# A nanobody on the E21–Q25 strand of an Mrr-domain protein: notebook

## The starting design and how it sits

The target was an Mrr domain-containing type IV restriction endonuclease from Campylobacterales, possibly only one domain of the full protein. Type IV restriction enzymes are known for cutting DNA that carries modified bases.

Target sequence: MLFESDVISSVCDFLKNYDFEIVQQLNENQKGDDIIAINKNFKIYIEAKGETSSKKTSNRFGKEFNTSQKKVHVSQALYRAIKMKEENNSLSGIALPETNAHKSLIEPIKKTLNEIGIEVFWVDSYGTVRVENFSKIF

The binder was a nanobody, numbered here sequentially along the chain rather than by an antibody scheme.

Starting binder sequence: QVQLQESGGGLVQAGGSLRLSCAASGNIFSSGAMGWYRQAPGKEREFVAAISTSGSTLYADSVKGRFTISRDNAKNTVYLQMNSLKPEDTAVYYCASGGGIYWGQGTQVTVSS

A model of the two together, with the target as the first chain:
């Protein structure tokens, strides 16, 4: 099971392999864009979600989110990613644990995400990152 | 050993200028992007500006056109030139590396109206 911080860390490491340098890497207690990175050609904004609560003040710390919570989290990440793409004329995306629940939320809208240019980064339980690669940069 | 050290903060009137410096250890300086963040009382820390090892820059919208980030590779130092300062720019300014893996102690900038 992945905390949001695990998803963020894995994606940041993945981006470095594509010559991105990390400008911002937030933990779960900070607000703003979770990941901002730049390389010679591009800037990218990524919103990440985990599959378990990472707030230590929550009585649900370390407990897996239910299906309704995952849908809310994905919706929040998508709104933020679209806003960042609109405001910055940049690469933009979301990062999610590669679980059946998260894939089921994304699959019905995947064509639209491709058309509007919102990338999807998948992080498996080993920290390996797979990207839908709509931009063809990865 | 101190890895990041900010300097150059102070009190300035609105419309004025300040230049912040961040001296970094050489291996931190060369390992990735360097940046500036700020935190006003009662607010969350926010991104201000960053510069990559190749010199590519990124600015928060609130400071675009007023602030300029630069780097001196010979001195392992990053600068933030702050012009046309506003009271809203009042904050503790932090130097950071690696997107926030390493932080300095911060330097106070106060802009009086």
């Amino acid at each position: 099971m992945l905390f949001e911080s695990d998803v963020i860390s894995s994606v940041c490491d993945f981006l470095k392999n594509y010559d991105f340098e990390i400008v911002q890497q937030l933990n779960e207690n900070q607000k703003g864009d979770d990941i901002i990175a730049i390389n010679k050609n591009f800037k990218i904004y990524i919103e990440a979600k985990g599959e378990t609560s990472s707030k230590k003040t929550s009585n649900r710390f370390g407990k897996e989110f239910n299906t309704s919570q995952k849908k809310v989290h994905v919706s929040q990440a998508l709104y933020r990613a679209i806003k960042m793409k609109e405001e910055n004329n940049s690469l933009s995306g979301i990062a999610l644990p590669e679980t059946n629940a998260h894939k089921s939320l994304i699959e019905p809208i995947k064509k639209t995400l491709n058309e509007i240019g919102i990338e999807v980064f998948w992080v498996d339980s080993y920290g390996t990152v797979r990207v839908e690669n709509f931009s063809k940069i990865f | 050993q101190v890895q990041l050290q900010e300097s150059g903060g102070g009190l300035v009137q609105a419309g004025g200028s300040l230049r912040l410096s961040c001296a970094a250890s050489g291996n931190i300086f060369s390992s990735g992007a360097m940046g500036w963040y700020r935190q006003a009382p009662g607010k969350e820390r926010e991104f201000v500006a960053a510069i990559s090892t190749s010199g590519s820059t990124l600015y928060a919208d609130s400071v675009k056109g007023r602030f300029t980030i630069s780097r001196d590779n010979a001195k392992n130092t990053v600068y933030l030139q702050m012009n046309s300062l506003k009271p809203e720019d009042t904050a503790v300014y932090y130097c950071a590396s690696g997107g926030g893996i390493y932080w300095g102690q911060g330097t106070q900038v106060t802009v009086s109206s």

Nothing here was measured: the structures came from a prediction model, and each sequence change was judged by how confident that model was in the resulting interface. Whether any of these nanobodies binds in reality is unknown.

In the starting model, the nanobody sat on two stretches of target strand, E21 to Q25 and I36 to N39, with neighboring loops at the rim. In CDR3, binder G99 exchanged backbone hydrogen bonds with target I22 and Q25. In CDR1, the backbone of binder A33 hydrogen-bonded to target E21. CDR2 supplied much of the rest. T53 bonded to E21 through both its backbone and its side chain, A50 packed against V23, and S52 and L58 packed against I38. The framework helped too: the Y37 side chain hydrogen-bonded to the backbone of V23, F47 packed against V23, and E44 both packed against K31 and bonded to its backbone.

Each mutant below carried one substitution and was compared with the baseline, meaning the best design up to that point.

## CDR2 over I38 and K40

The first mutant was S56I. In the starting design, S56 lay near the end of CDR2 and made only glancing contact with target I38, N39 and K40. The substitution was computed to be favorable, by a plain margin, and I56 was carried into the baseline. The isoleucine packed against I38 and K40, while L58 gave up its own packing on I38. The likely gain is a greasy side chain covering greasy I38, where a small polar one had done little.

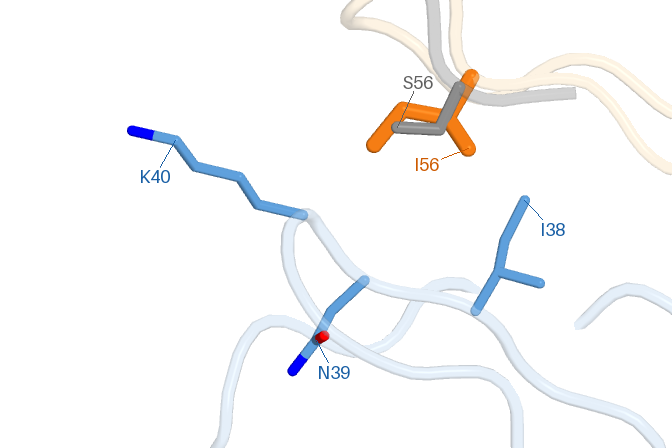
Close-up of S56I with target residues I38, N39 and K40; the old side chain is gray, the new one orange and the target's residues blue. Only one of the repeated predictions is pictured each time, with dashes for its possible hydrogen bonds; a bond that most other predictions lack is treated as absent in the text.

Next came S52H, also in CDR2. S52 is a small residue that packed against target I38 in the baseline. By the model, the mutant was far less likely to bind, so S52 stayed. The prediction no longer settled on a trustworthy arrangement of the two proteins, which leaves no new contacts to read. Histidine's much larger ring may simply have been too bulky for the space serine had filled.

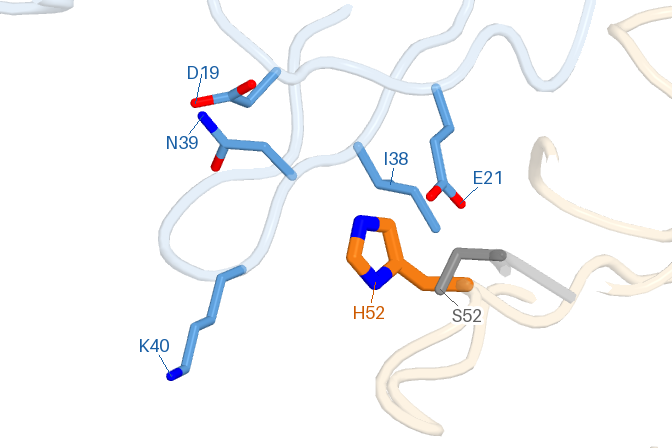
Close-up of S52H with target residues D19, E21, I38, N39 and K40.

## CDR1 beside E21

G32S changed a CDR1 glycine that only brushed against target E21. Computed binding went down sharply, and the baseline kept G32. The new serine touched E21 as lightly as the glycine had, so the contacts do not explain the drop. One possibility is that the loop relied on the backbone freedom that glycine has and serine lacks.

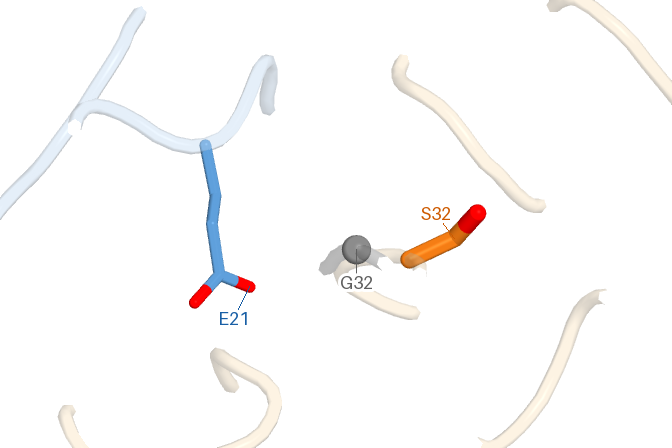
Close-up of G32S with target residue E21.

## L58 among V23, I36 and I38

L58T was tried at the far end of CDR2. With I56 in place, L58 lightly touched a mostly greasy patch of the target: V23, I36, I38, K43 and Y45. The mutant was computed to be strongly unfavorable, and L58 was retained. T58 did pack against V23 and gained a hydrogen bond to K43, but this evidently did not make up for the change. Threonine is smaller and more polar than leucine, so poorer cover over the isoleucines is a reasonable guess at the cause.

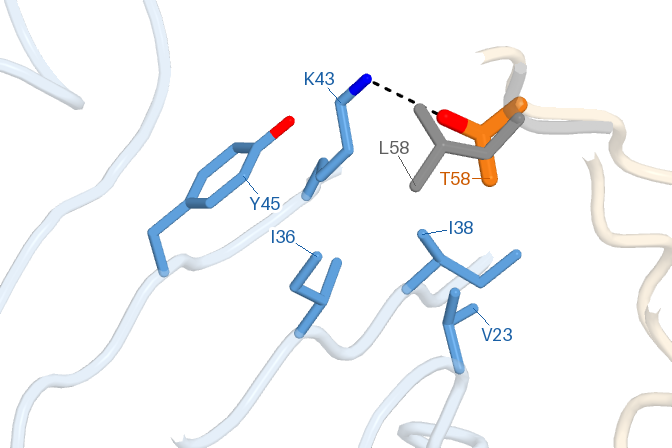
Close-up of L58T with target residues V23, I36, I38, K43 and Y45.

## CDR3 along I22 and Q25

In G99L, the substitution fell on the CDR3 glycine whose backbone exchanged hydrogen bonds with target I22 and Q25. The model rated this mutant far less likely to bind than the baseline, which went forward unchanged. No dependable pose emerged. Glycine has no side chain, and leucine's bulk probably interfered with the close approach of the two backbones.

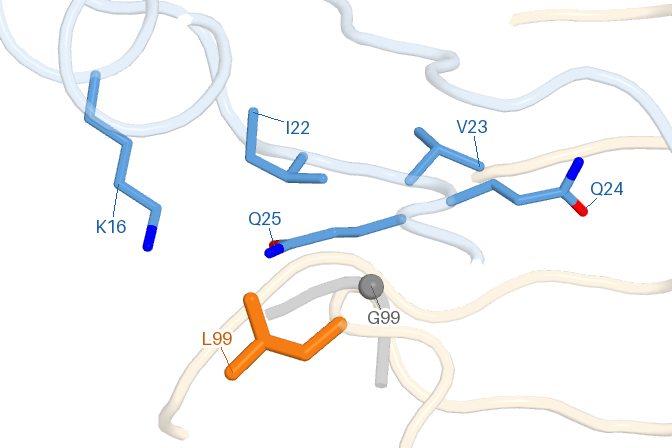
Close-up of G99L with target residues K16, I22, V23, Q24 and Q25.

## CDR2 at positions 52, 54 and 58

S52D returned to the serine packed against target I38. Computed binding fell by a wide margin, and S52 was kept. Here too the predicted complex lost its definition, so there were no contacts to compare. Aspartate is not much larger than serine, but it carries a negative charge, which is probably a poor match for greasy I38.

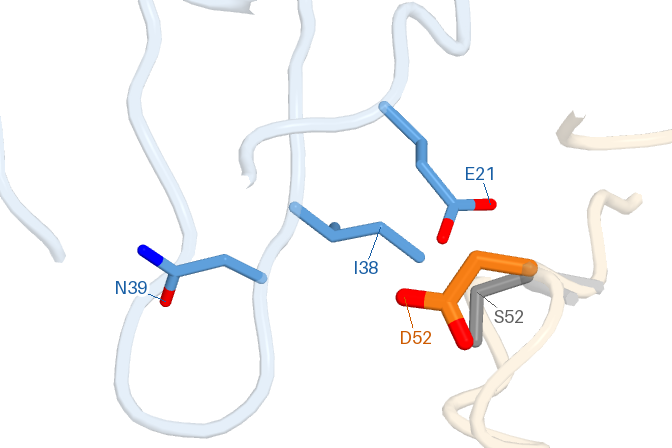
Close-up of S52D, with the variant laid onto the earlier design's pose, and target residues E21, I38 and N39.

S54N lay two positions further along CDR2, where S54 made only slight contact with target E21. The substitution was computed to be unfavorable, a clear loss though not a drastic one, and the baseline stayed as it was. N54 touched E21 just as slightly, so the contacts give no reason for the result.

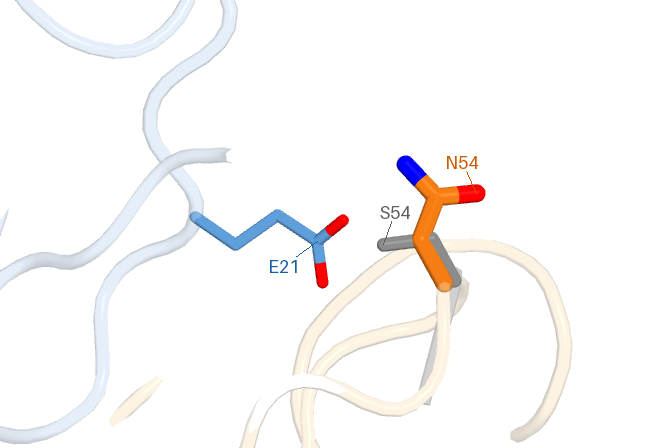
Close-up of S54N with target residue E21.

L58Y put an aromatic ring at the position that lightly touched V23, I36, I38, K43 and Y45 on the target. By the model, binding became far less likely, and L58 remained in the baseline. The pose could not be trusted. Tyrosine is larger than leucine and adds a polar hydroxyl, and either property could have disturbed the fit against this mostly greasy patch.

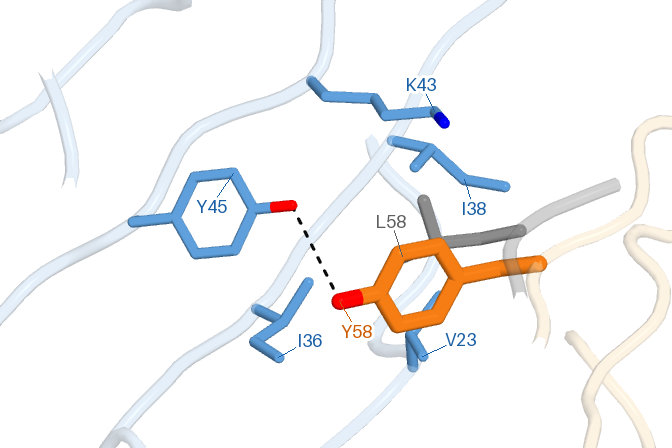
Close-up of L58Y with target residues V23, I36, I38, K43 and Y45.

S52E once more replaced the serine resting on target I38. The mutant was computed to be much worse than the baseline, which again kept S52. The model found no convincing placement for the complex. Glutamate combines a negative charge with a longer side chain, and both are likely handicaps for a residue that has to sit against an isoleucine.

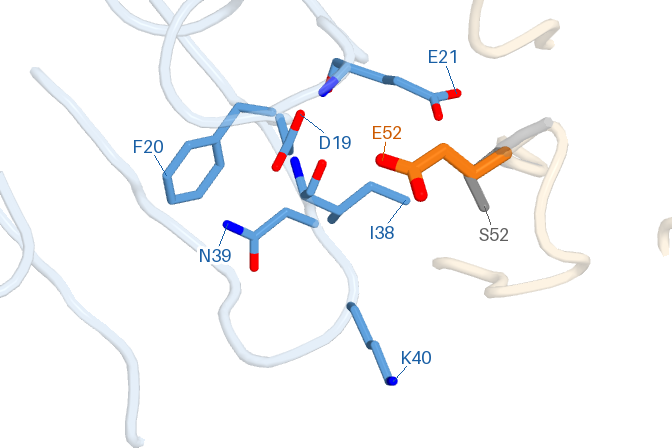
Close-up of S52E, with the variant laid onto the earlier design's pose, and target residues D19, F20, E21, I38, N39 and K40.

S54L was tried at the position where serine only grazed target E21. Computed binding went up plainly, and L54 joined I56 in the baseline. Yet L54 still only grazed E21, so its contacts do not account for the improvement.

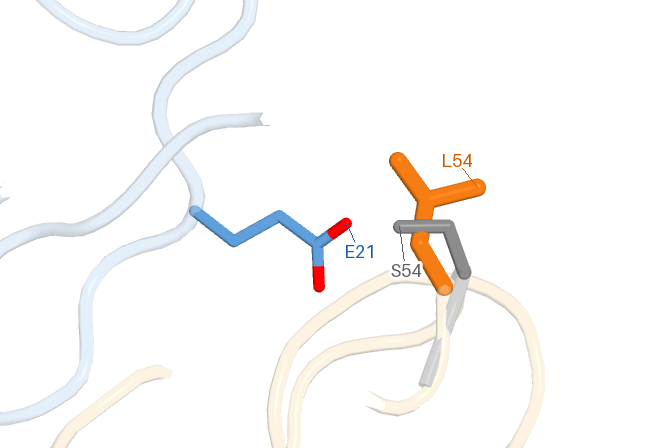
Close-up of S54L with target residue E21.

S52T made a modest change to the side chain packed against I38, adding a methyl group while keeping the hydroxyl. This mutant was more likely to bind, by the model, and the gain was plain. The baseline now held T52, L54 and I56. T52 packed against both E21 and I38, and L54 now packed against K40. The extra methyl group probably improved cover over I38 without demanding much room.

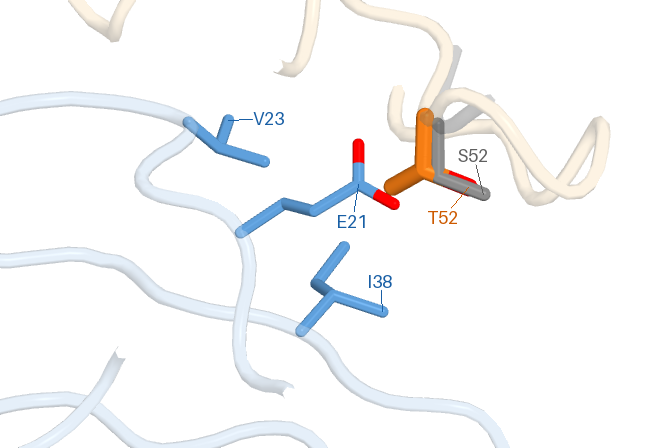
Close-up of S52T with target residues E21, V23 and I38.

T52R then exchanged that threonine, in contact with target E21 and I38, for a long, positively charged side chain. The computed effect was strongly unfavorable, and T52 stayed. The prediction gave no reliable pose. Any attraction between arginine and negatively charged E21 did not rescue the mutant, which suggests that length and charge were poorly accommodated here.

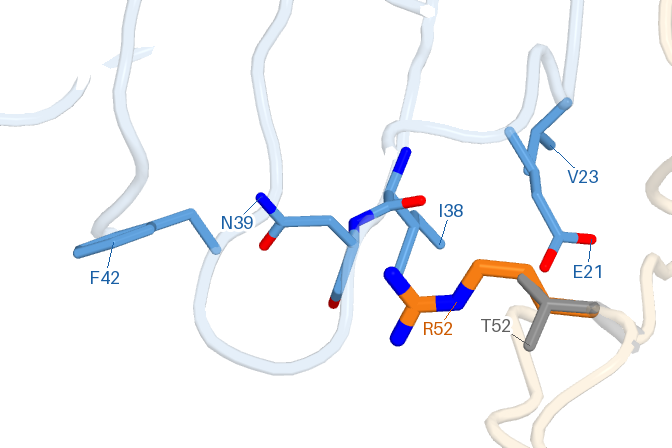
Close-up of T52R, with the variant laid onto the earlier design's pose, and target residues E21, V23, I38, N39 and F42.

## Close to the strand: positions 99, 33 and 52

G99H tested the CDR3 glycine again, with its backbone hydrogen bonds to target I22 and Q25 still in place in the baseline. Computed binding dropped by a large margin, and G99 was kept. H99 packed against I22, but the backbone bonds at this position were gone. Elsewhere, G98 lost its backbone hydrogen bond to Q25, I101 its packing on Q25, and L54 its packing on K40. A side chain at position 99 probably costs more in backbone pairing than it returns in packing.

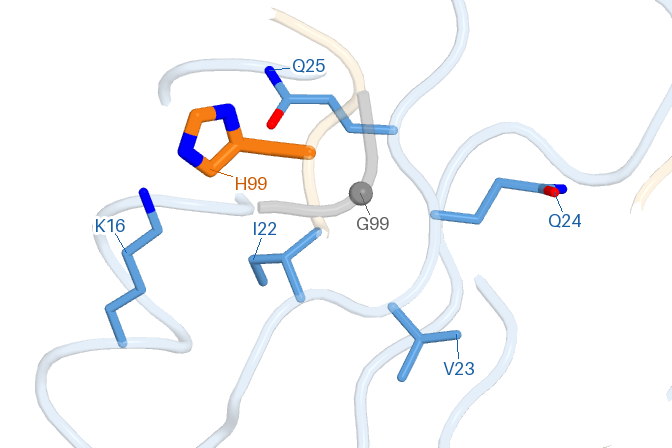
Close-up of G99H with target residues K16, I22, V23, Q24 and Q25.

A33M enlarged a small CDR1 residue whose backbone hydrogen-bonded to target E21 and whose side chain packed against V23. The mutant was far less likely to bind, by the model, and the baseline kept A33. The complex was left without a confident arrangement. Methionine is greasy, as alanine is, so its greater size is the likelier problem.

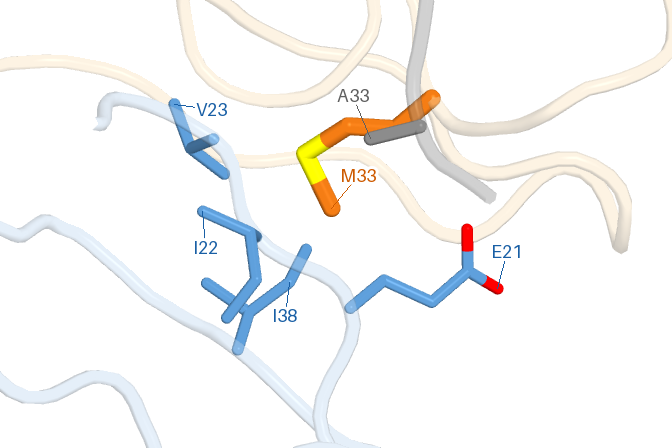
Close-up of A33M with target residues E21, I22, V23 and I38.

T52L replaced the threonine touching E21 and I38 with a purely greasy side chain. It was computed to be highly unfavorable, and T52 held its place. Again the pose was lost. Since leucine should suit I38 chemically, its larger size, the loss of the hydroxyl, or both may be to blame.

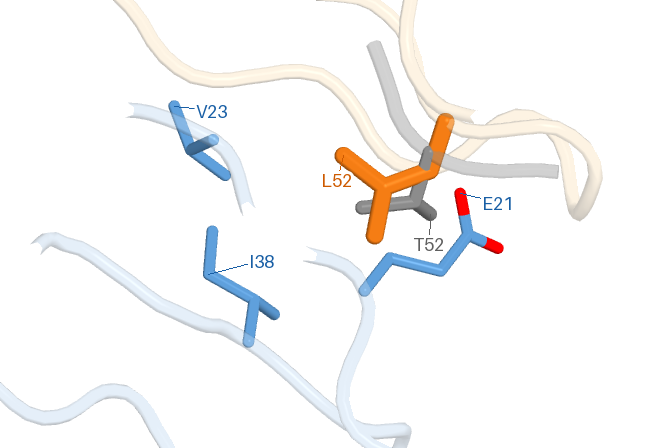
Close-up of T52L with target residues E21, V23 and I38.

A33H put a ring at the alanine that bonded to E21 through its backbone and packed against V23. Computed binding again fell steeply, leaving the baseline unchanged. No credible pose was returned. Histidine, like methionine, is much larger than alanine, and crowding near the strand would fit both results.

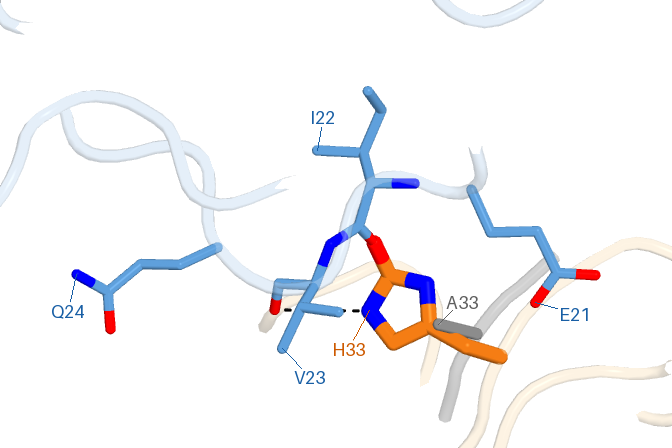
Close-up of A33H with target residues E21, I22, V23 and Q24.

## The final complex

The best design was therefore the starting nanobody with S52T/S54L/S56I, all in CDR2. Its computed binding was far better than the start's, and the model was confident in the interface.

Final binder sequence: QVQLQESGGGLVQAGGSLRLSCAASGNIFSSGAMGWYRQAPGKEREFVAAITTLGITLYADSVKGRFTISRDNAKNTVYLQMNSLKPEDTAVYYCASGGGIYWGQGTQVTVSS

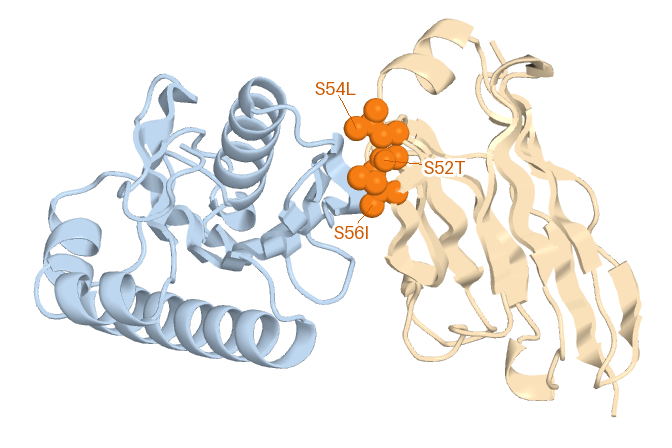
The whole final complex, with the target in pale blue, the binder in pale orange and the side chains that differ from the start as orange spheres.

## What this target wants from a binder

The predictions favor a binder that lies close along the E21–Q25 strand and covers I36 and I38 with compact, mostly greasy side chains.

Position 99 is best left as glycine, whose backbone pairs with I22 and Q25; both larger residues tried there were predicted to be much worse. Position 33 favors alanine, small enough to pack on V23 while its backbone bonds to E21. G32 also appears worth keeping, though its contacts do not show why.

In CDR2, position 52 wants a small, uncharged side chain with a hydroxyl. Threonine was predicted to be better than serine, while histidine, leucine and charged residues of either sign were all strongly disfavored. Position 56 gained from isoleucine over I38 and K40. Position 58 favors leucine, which packs on I36 in the final model; smaller, more polar threonine and larger tyrosine both fell well short. At position 54, leucine was favored over serine and asparagine, but its packing on K40 appeared only once T52 was present, so the reason remains open.

Y37, F47, A50, T53, G98 and I101 also contact this strand in the final model, and E44 packs on K31. None of them was varied, so their importance is inferred from contacts alone. What the predictions advise against is bulk at positions 33 and 99, and charge or bulk at position 52.